The target was a DUF2442 domain-containing protein from Ruminococcus, possibly just one domain of it: MKTVISVQPLSNYRLLLEFDNGEKRIGDISPLLAKPVFTFLKDTVFFNAVYIECGAVTWKDQNGNEVDICPDKLYMDSVPA

The starting binder was an antibody Fv: VH: EVQLVQSGAEVKKPGSSVKVSCKASGYTVRNADMHWVRQAPGQSLEWIGYIFAGLGLLDYNQKFKNRATLTVDNPTNTAYMELSSLRSEDTAFYYCVNAEYGRDYWGQGTLVTVSS VL: DIQLTQSPSTLSASVGDRVTITCRASESLIYSRINYLTWFQQKPGKAPKLLMYAASKLASGVPSRFSGSGSGTEFTLTISSLQPDDFATYYCQQGYDYPLSFGQGTKVEVK

This is the structural model for those sequences.
Amino acid sequence: MKTVISVQPLSNYRLLLEFDNGEKRIGDISPLLAKPVFTFLKDTVFFNAVYIECGAVTWKDQNGNEVDICPDKLYMDSVPA
Amino acid sequence: EVQLVQSGAEVKKPGSSVKVSCKASGYTVRNADMHWVRQAPGQSLEWIGYIFAGLGLLDYNQKFKNRATLTVDNPTNTAYMELSSLRSEDTAFYYCVNAEYGRDYWGQGTLVTVSS
Amino acid sequence: DIQLTQSPSTLSASVGDRVTITCRASESLIYSRINYLTWFQQKPGKAPKLLMYAASKLASGVPSRFSGSGSGTEFTLTISSLQPDDFATYYCQQGYDYPLSFGQGTKVEVK
């Protein structure tokens, strides 16, 4: 069970992540843009407003609802920085 | 204000193609999703697909994947839906749609009639 | 693919009636506690008009007599006191997964 302790948006829909195990990783969010629930992130104003809530990478969508990514999934799909 | 203005009604023969245009104003069409939806007279709505031209993203309802083509012309800020190999069952109102926070922007609809 | 089934298909009602329409999804529509279900209203000869999004949120300019409830696979649209302007066909639509899909519609007509 991994948690994210810091997040920084990068260019091209990537995130610089630090996990609670001390690892720094790069997550590529661009594959998620092909899914309807993440379509709002195509707008970089929304993408860049990323934050952490309860150990998960989170955004607010255009309706103010919190949309997150499972930290374990993000860890598995990310690569070492 | 976002506005979507579609091309006029069309009468087509079976086996031909139709290309419906959707000219957008109030935003840059390549920077947002453009969905296409149709509705046969007296029937429900049916999603055809979407295009996000700026990211090269497309998806089609499997029903239309071999017959529908979605494109965007950036200079004219216009989206297009082309449907080939037309049959009588393709007679419907065709709509372009831009969905946003608490609001939808729909084109006025284009009636395509396929008859012998 | 996600199928949406509305009931009833047709509903006869009078002005002032409480109207309830249901929509059932073949799969759960929840991600991150959000229900990706939208309600549209359509009058003859017009494009659909957005009524509700996220199952329960009113779209801009929609009267408060419209409300939505439900979660997961079962949803309801309620009109607390039907007005003359509310005689129309209502559609649910899921935005959870592609292909996007619509219910078959519920026509609300004058009794």

The site had two main parts. One ran from target L33 to K42, through helical turns and an exposed, largely hydrophobic loop containing P36, V37 and F38. The other ran from the loop at target Q62 and N63 into the strand from N65 to D68. The heavy chain gathered around target K42, while the light chain spanned the hydrophobic loop and the strand. Residues are numbered sequentially along each chain, without an antibody numbering scheme. All structures and binding outcomes here were predicted by computation, and none was measured.

The first mutant combined heavy Y101I with light Y31R. Heavy Y101, in CDR-H3, had rested against target Q62. Light Y31, in CDR-L1, had lain across target V37, F38 and V67 and hydrogen-bonded to the D68 backbone. Predicted affinity fell sharply from that of the starting design, and the complex could no longer be placed with confidence. Arginine seemed a poor substitute for a ring on that hydrophobic patch, although the isoleucine could have contributed.

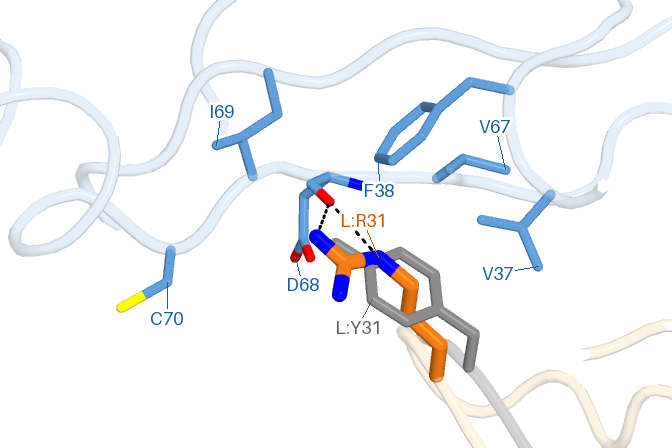
Light Y31R is shown near target V37, F38, V67 and D68, with the old side chain gray, the new one orange and target residues blue. The close-ups each come from a single predicted structure, whose polar contacts are dashed; a bond that most other predictions lack is treated as absent in the text.

Heavy F52Y/Y101P changed the CDR-H2 phenylalanine lying against target K42 and the tyrosine against target Q62. Predicted binding was essentially unchanged, so the starting design remained the running best. Both new residues kept their predecessors' partners, though heavy L55 lost touch with target Y13. The Q62 contact apparently did not require an aromatic ring.

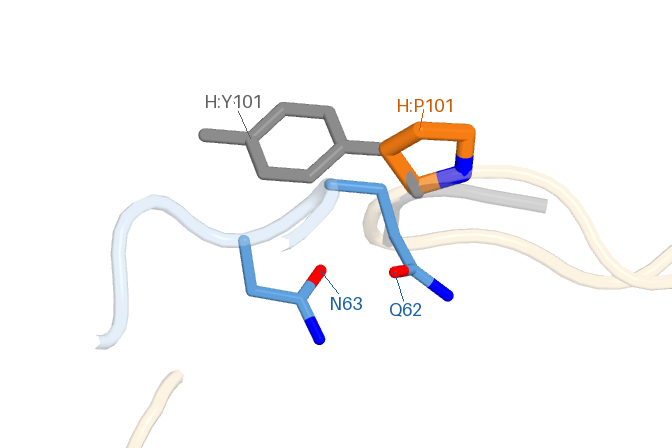
Heavy Y101P is shown beside target Q62 and N63.

Light Y31R/Y98V replaced the tyrosine on target V37, F38 and V67 along with the CDR-L3 tyrosine against target P36. Predicted binding was greatly reduced, and no reliable pose emerged. Aromatic rings stack well on proline, and valine may have been too short to compensate. Both mutants carrying light Y31R had now fared badly, which cast suspicion on the arginine without isolating it.

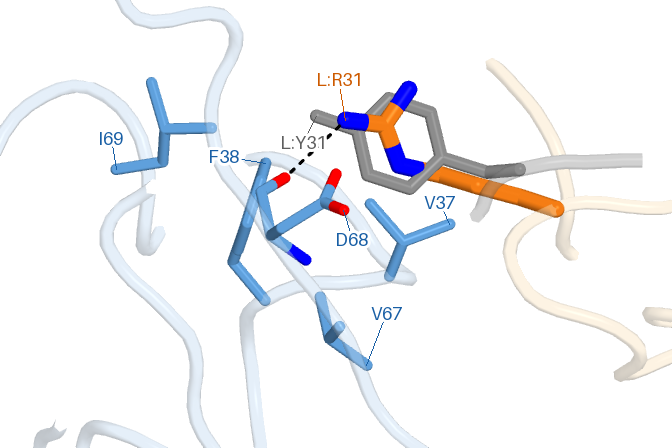
Light Y31R is shown with target V37, F38, V67, D68 and I69.

Light Y36L altered only the CDR-L1 tyrosine that leaned on target V37. Predicted affinity dropped steeply, leaving the binding mode uncertain. Since leucine is also hydrophobic, the position probably needed the reach or flat shape of the ring, whether to cover the valine or to support its own loop.

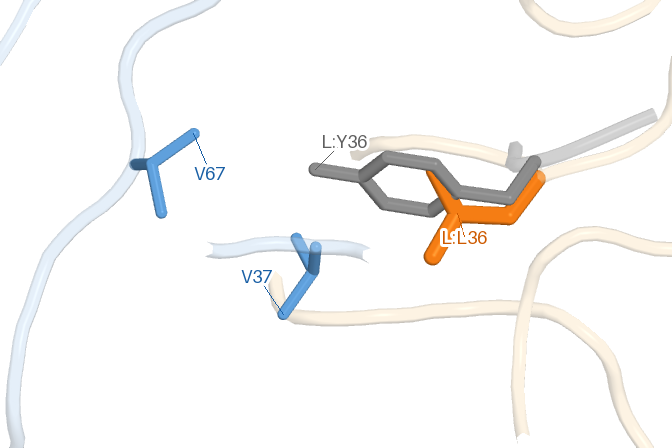
Light Y36L is shown near target V37 and V67.

Heavy Y101P was next paired with light K57G, changing the tyrosine against target Q62 and a CDR-L2 lysine that only grazed target N65. Predicted binding improved, and this mutant became the running best. The proline still met Q62, while the glycine made no persistent contact with the target. Proline may have stiffened CDR-H3, or shedding a flexible charge may have helped, but the contacts did not explain the gain and neither edit was tested alone.

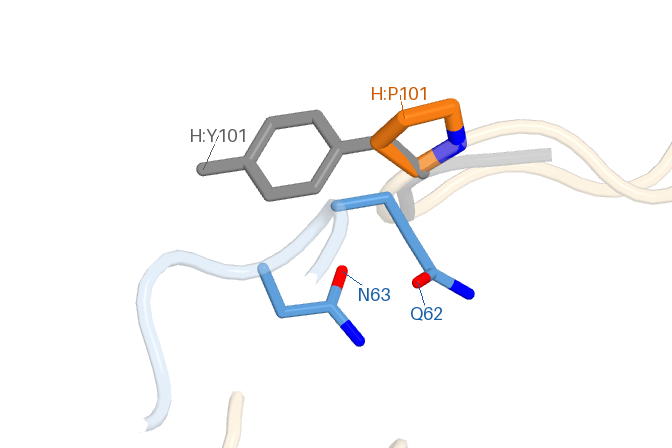
Heavy Y101P is shown with target Q62 and N63.

On that background, heavy F52Q/light D97F exchanged the ring against target K42 and a CDR-L3 aspartate that brushed target P36. The result was a large fall in predicted affinity, with no dependable model of the complex. Glutamine would have offered the lysine's aliphatic stem less hydrophobic surface, and a bulky phenylalanine might have disturbed CDR-L3. Either could have been responsible.

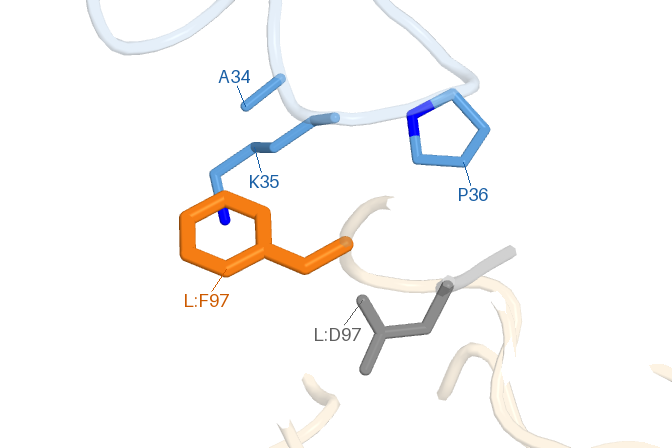
Light D97F is shown beside target A34, K35 and P36.

Heavy P101T/light S32Q replaced the proline at target Q62 and a CDR-L1 serine that sat against target V67, hydrogen-bonding to both the backbone and side chain of D68. Predicted binding was much weaker than for the running best, and the pose was unresolved. A serine so close to the strand probably left little room for glutamine, though losing the proline could also have mattered.

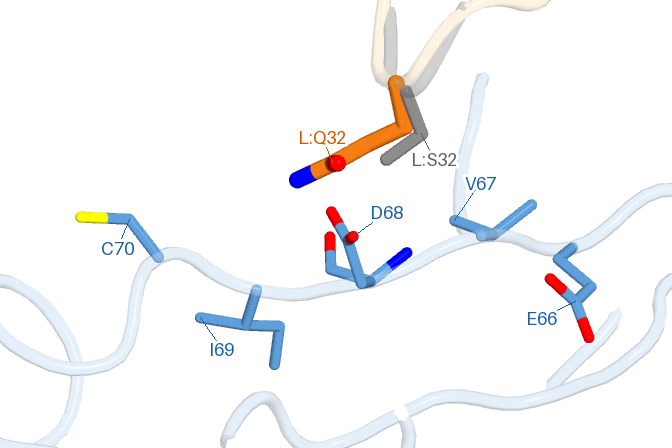
Light S32Q, laid onto the earlier pose, is shown along target E66, V67 and D68.

Light A59Q changed a CDR-L2 alanine that had no lasting contact with the target. Predicted affinity rose, and the edit joined heavy Y101P and light K57G in the running best. The glutamine also stayed clear of the target, but contacts appeared elsewhere. Light S32 hydrogen-bonded to the backbone of target E66, light R33 formed a salt bridge with target D68, and light L100 settled against target P36. The benefit seemed indirect, perhaps a subtle reseating of the light chain, though how the glutamine would cause that was unclear.

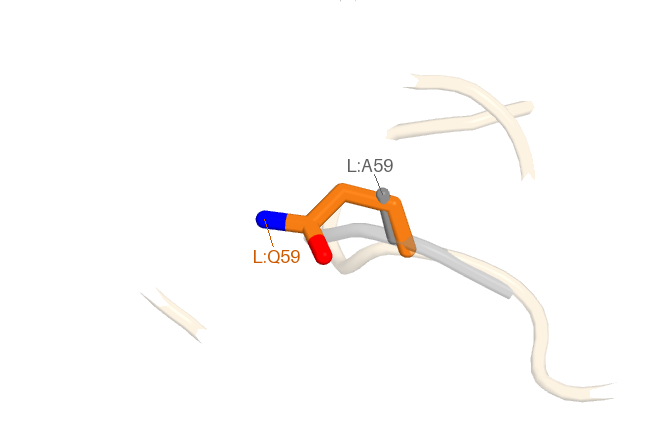
Light A59Q is shown, with no target residue close enough to draw.

Light G95E put a charged side chain on a CDR-L3 glycine at the fringe of target P36 and V37. Predicted binding stayed about level, and the edit was not kept. The glutamate made the same marginal contacts, suggesting that it was accommodated but found no useful partner.

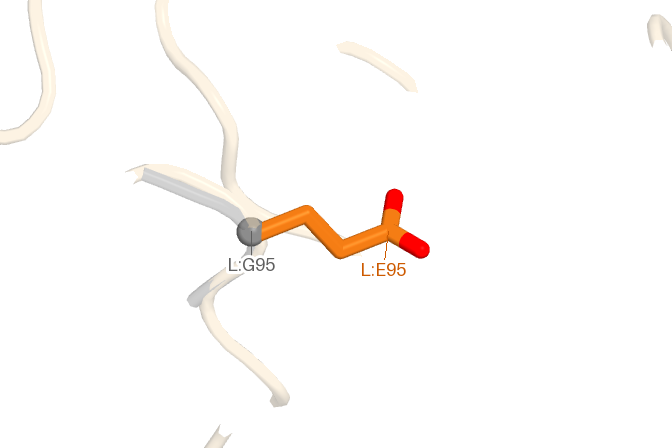
Light G95E is shown, with no target residue within drawing range.

Heavy F52Y/light D97E made conservative changes to the phenylalanine on target K42 and the aspartate skimming target P36. Predicted affinity fell a long way. The glutamate still skimmed P36, but the tyrosine had left K42 and only grazed target D43. Heavy D33 lost its hydrogen bond to target T39, heavy L57 came off target L33, and the salt bridge from light R33 to target D68 disappeared. The interface seemed to have shifted broadly. Because heavy F52Y had been tolerated earlier, light D97E was the likelier cause, although the background differed too.

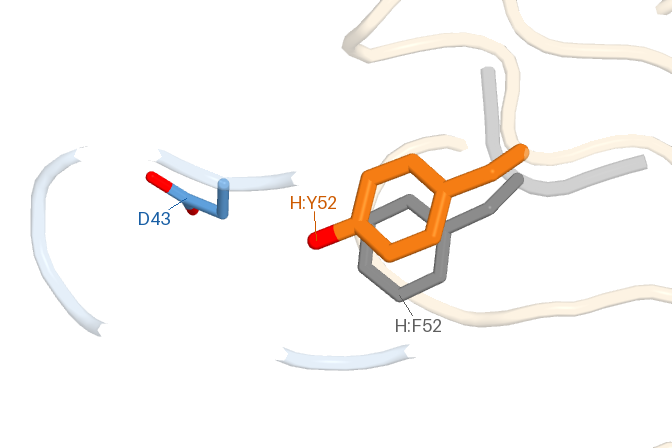
Heavy F52Y is shown near target D43, with the old binder laid onto the new pose.

Heavy D33P replaced the CDR-H1 aspartate that formed a salt bridge with target K42 and a hydrogen bond with target T39. This single edit greatly reduced predicted binding, and no convincing pose was found. Proline could supply neither interaction, and its constrained backbone may also have distorted the loop.

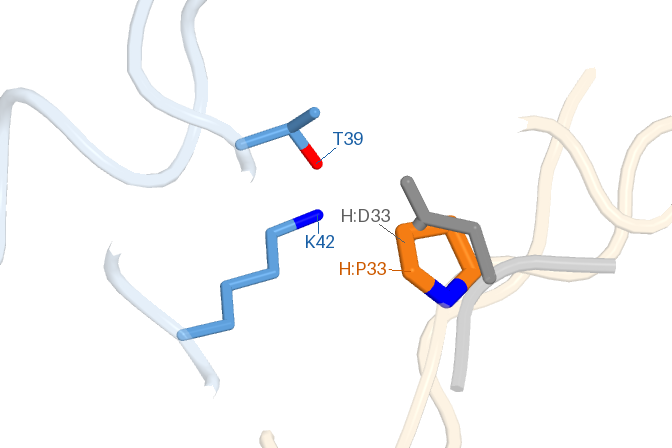
Heavy D33P, laid onto the earlier pose, is shown with target T39 and K42.

Heavy L55R/light Y53V changed a CDR-H2 leucine nestled against target Y13 and K42 and a framework tyrosine resting on target N63. Predicted binding came out far below the running best. The arginine kept Y13 but lost K42, the valine scarcely reached N63, and heavy D33 moved snugly against K42. A positive charge beside the lysine was plausibly unfavorable, as was shortening the side chain at N63, but the two effects could not be separated.

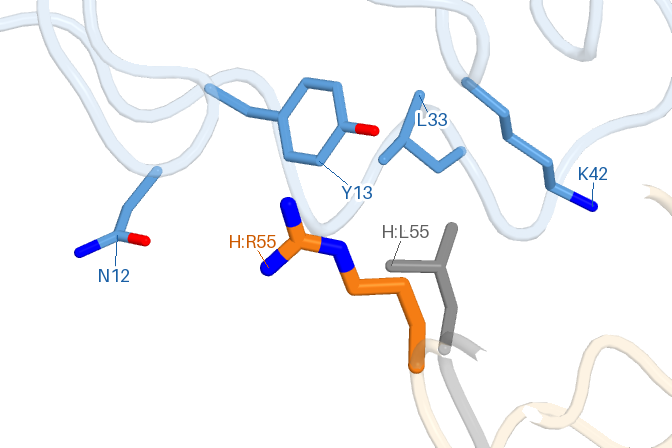
Heavy L55R is shown among target N12, Y13, L33 and K42.

Light Y36S returned to the tyrosine on target V37, this time with a small polar residue. Predicted affinity declined severely, and the model gave no trustworthy placement. Neither serine's hydroxyl nor leucine's hydrophobic bulk had stood in for tyrosine, which strengthened the inference that the ring itself mattered.

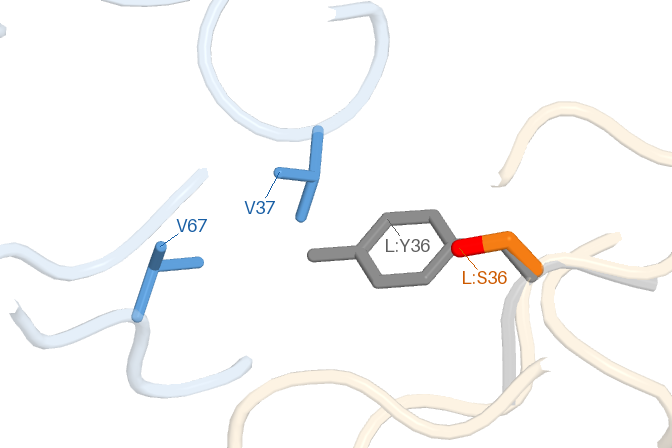
Light Y36S is shown near target V37 and V67.

Heavy D33N/light S32H altered the aspartate engaging target T39 and K42 and the serine tucked against target E66, V67 and D68. Predicted binding was heavily reduced, with the complex poorly defined. Asparagine kept the aspartate's shape but gave up its charge, while histidine probably crowded the strand. Both readings fitted the earlier mutants at these positions, though this pair could not distinguish them.

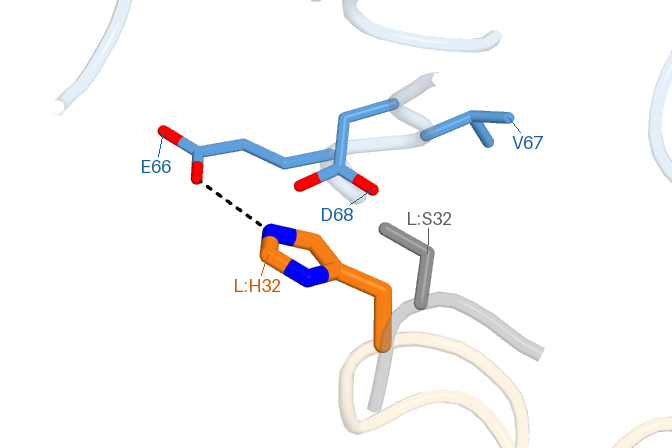
Light S32H is shown beside target E66, V67 and D68.

Heavy F52Y/E100Y changed the ring against target K42 and a CDR-H3 glutamate in glancing contact with target Q62. Predicted affinity rose, making this the running best. Heavy Y52 stayed on K42, and heavy Y100 lightly touched target D43 and F46, while heavy D33 lost its hydrogen bond to target T39. Removing a negative charge near an acidic surface may have helped. Heavy F52Y had now appeared in level, worse and better mutants, so its own contribution remained uncertain.

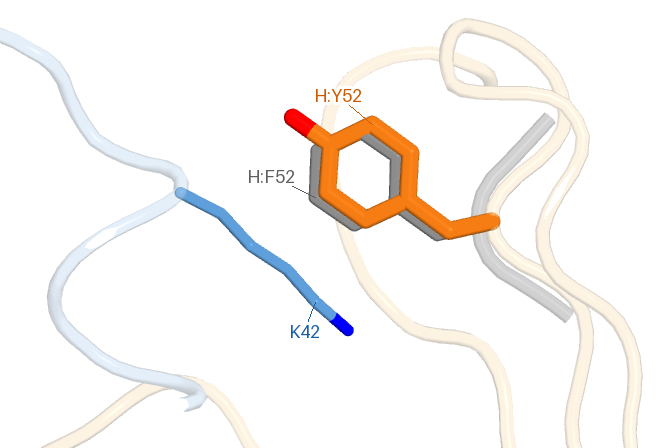
Heavy F52Y is shown against target K42.

That mutant was the best overall, with a confidently modelled interface and predicted binding far better than at the start. It carried heavy F52Y/E100Y/Y101P and light K57G/A59Q: VH: EVQLVQSGAEVKKPGSSVKVSCKASGYTVRNADMHWVRQAPGQSLEWIGYIYAGLGLLDYNQKFKNRATLTVDNPTNTAYMELSSLRSEDTAFYYCVNAYPGRDYWGQGTLVTVSS VL: DIQLTQSPSTLSASVGDRVTITCRASESLIYSRINYLTWFQQKPGKAPKLLMYAASGLQSGVPSRFSGSGSGTEFTLTISSLQPDDFATYYCQQGYDYPLSFGQGTKVEVK

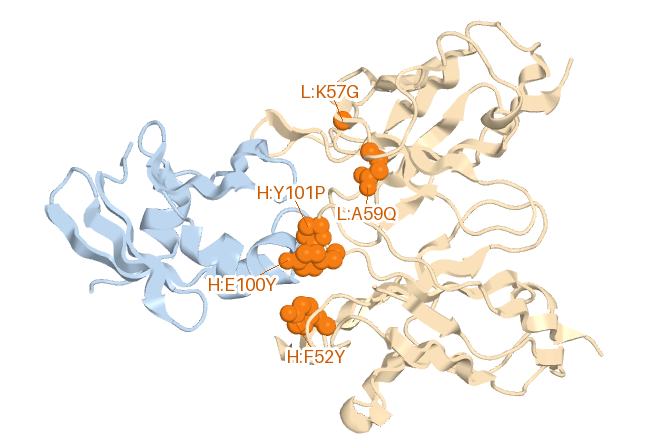
The final complex is shown with the target pale blue, the binder pale orange and the side chains that differ from the start as orange spheres.

The predictions favored surrounding target K42 with an acid at heavy 33, an aromatic ring at heavy 52 and leucines at heavy 55 and 57. The salt bridge persisted in the best design, whereas the hydrogen bond to target T39 was dispensable. On the light chain, they favored tyrosines at 31, 36 and 98 over the target's hydrophobic loop, tyrosine at 53 against target N63, and a small hydrogen-bonding serine at 32 against the strand from E66 to D68. Single edits supported light Y36 and heavy D33 directly, while the other preferences rested on paired edits or modelled contacts.

The changes to avoid, by these predictions, were removing those rings, enlarging light S32, replacing light D97, and placing positive charge beside target K42 or on the hydrophobic patch. Predicted gains came from preserving that core while editing around it, in CDR-H3 and CDR-L2, even at a position that did not touch the target.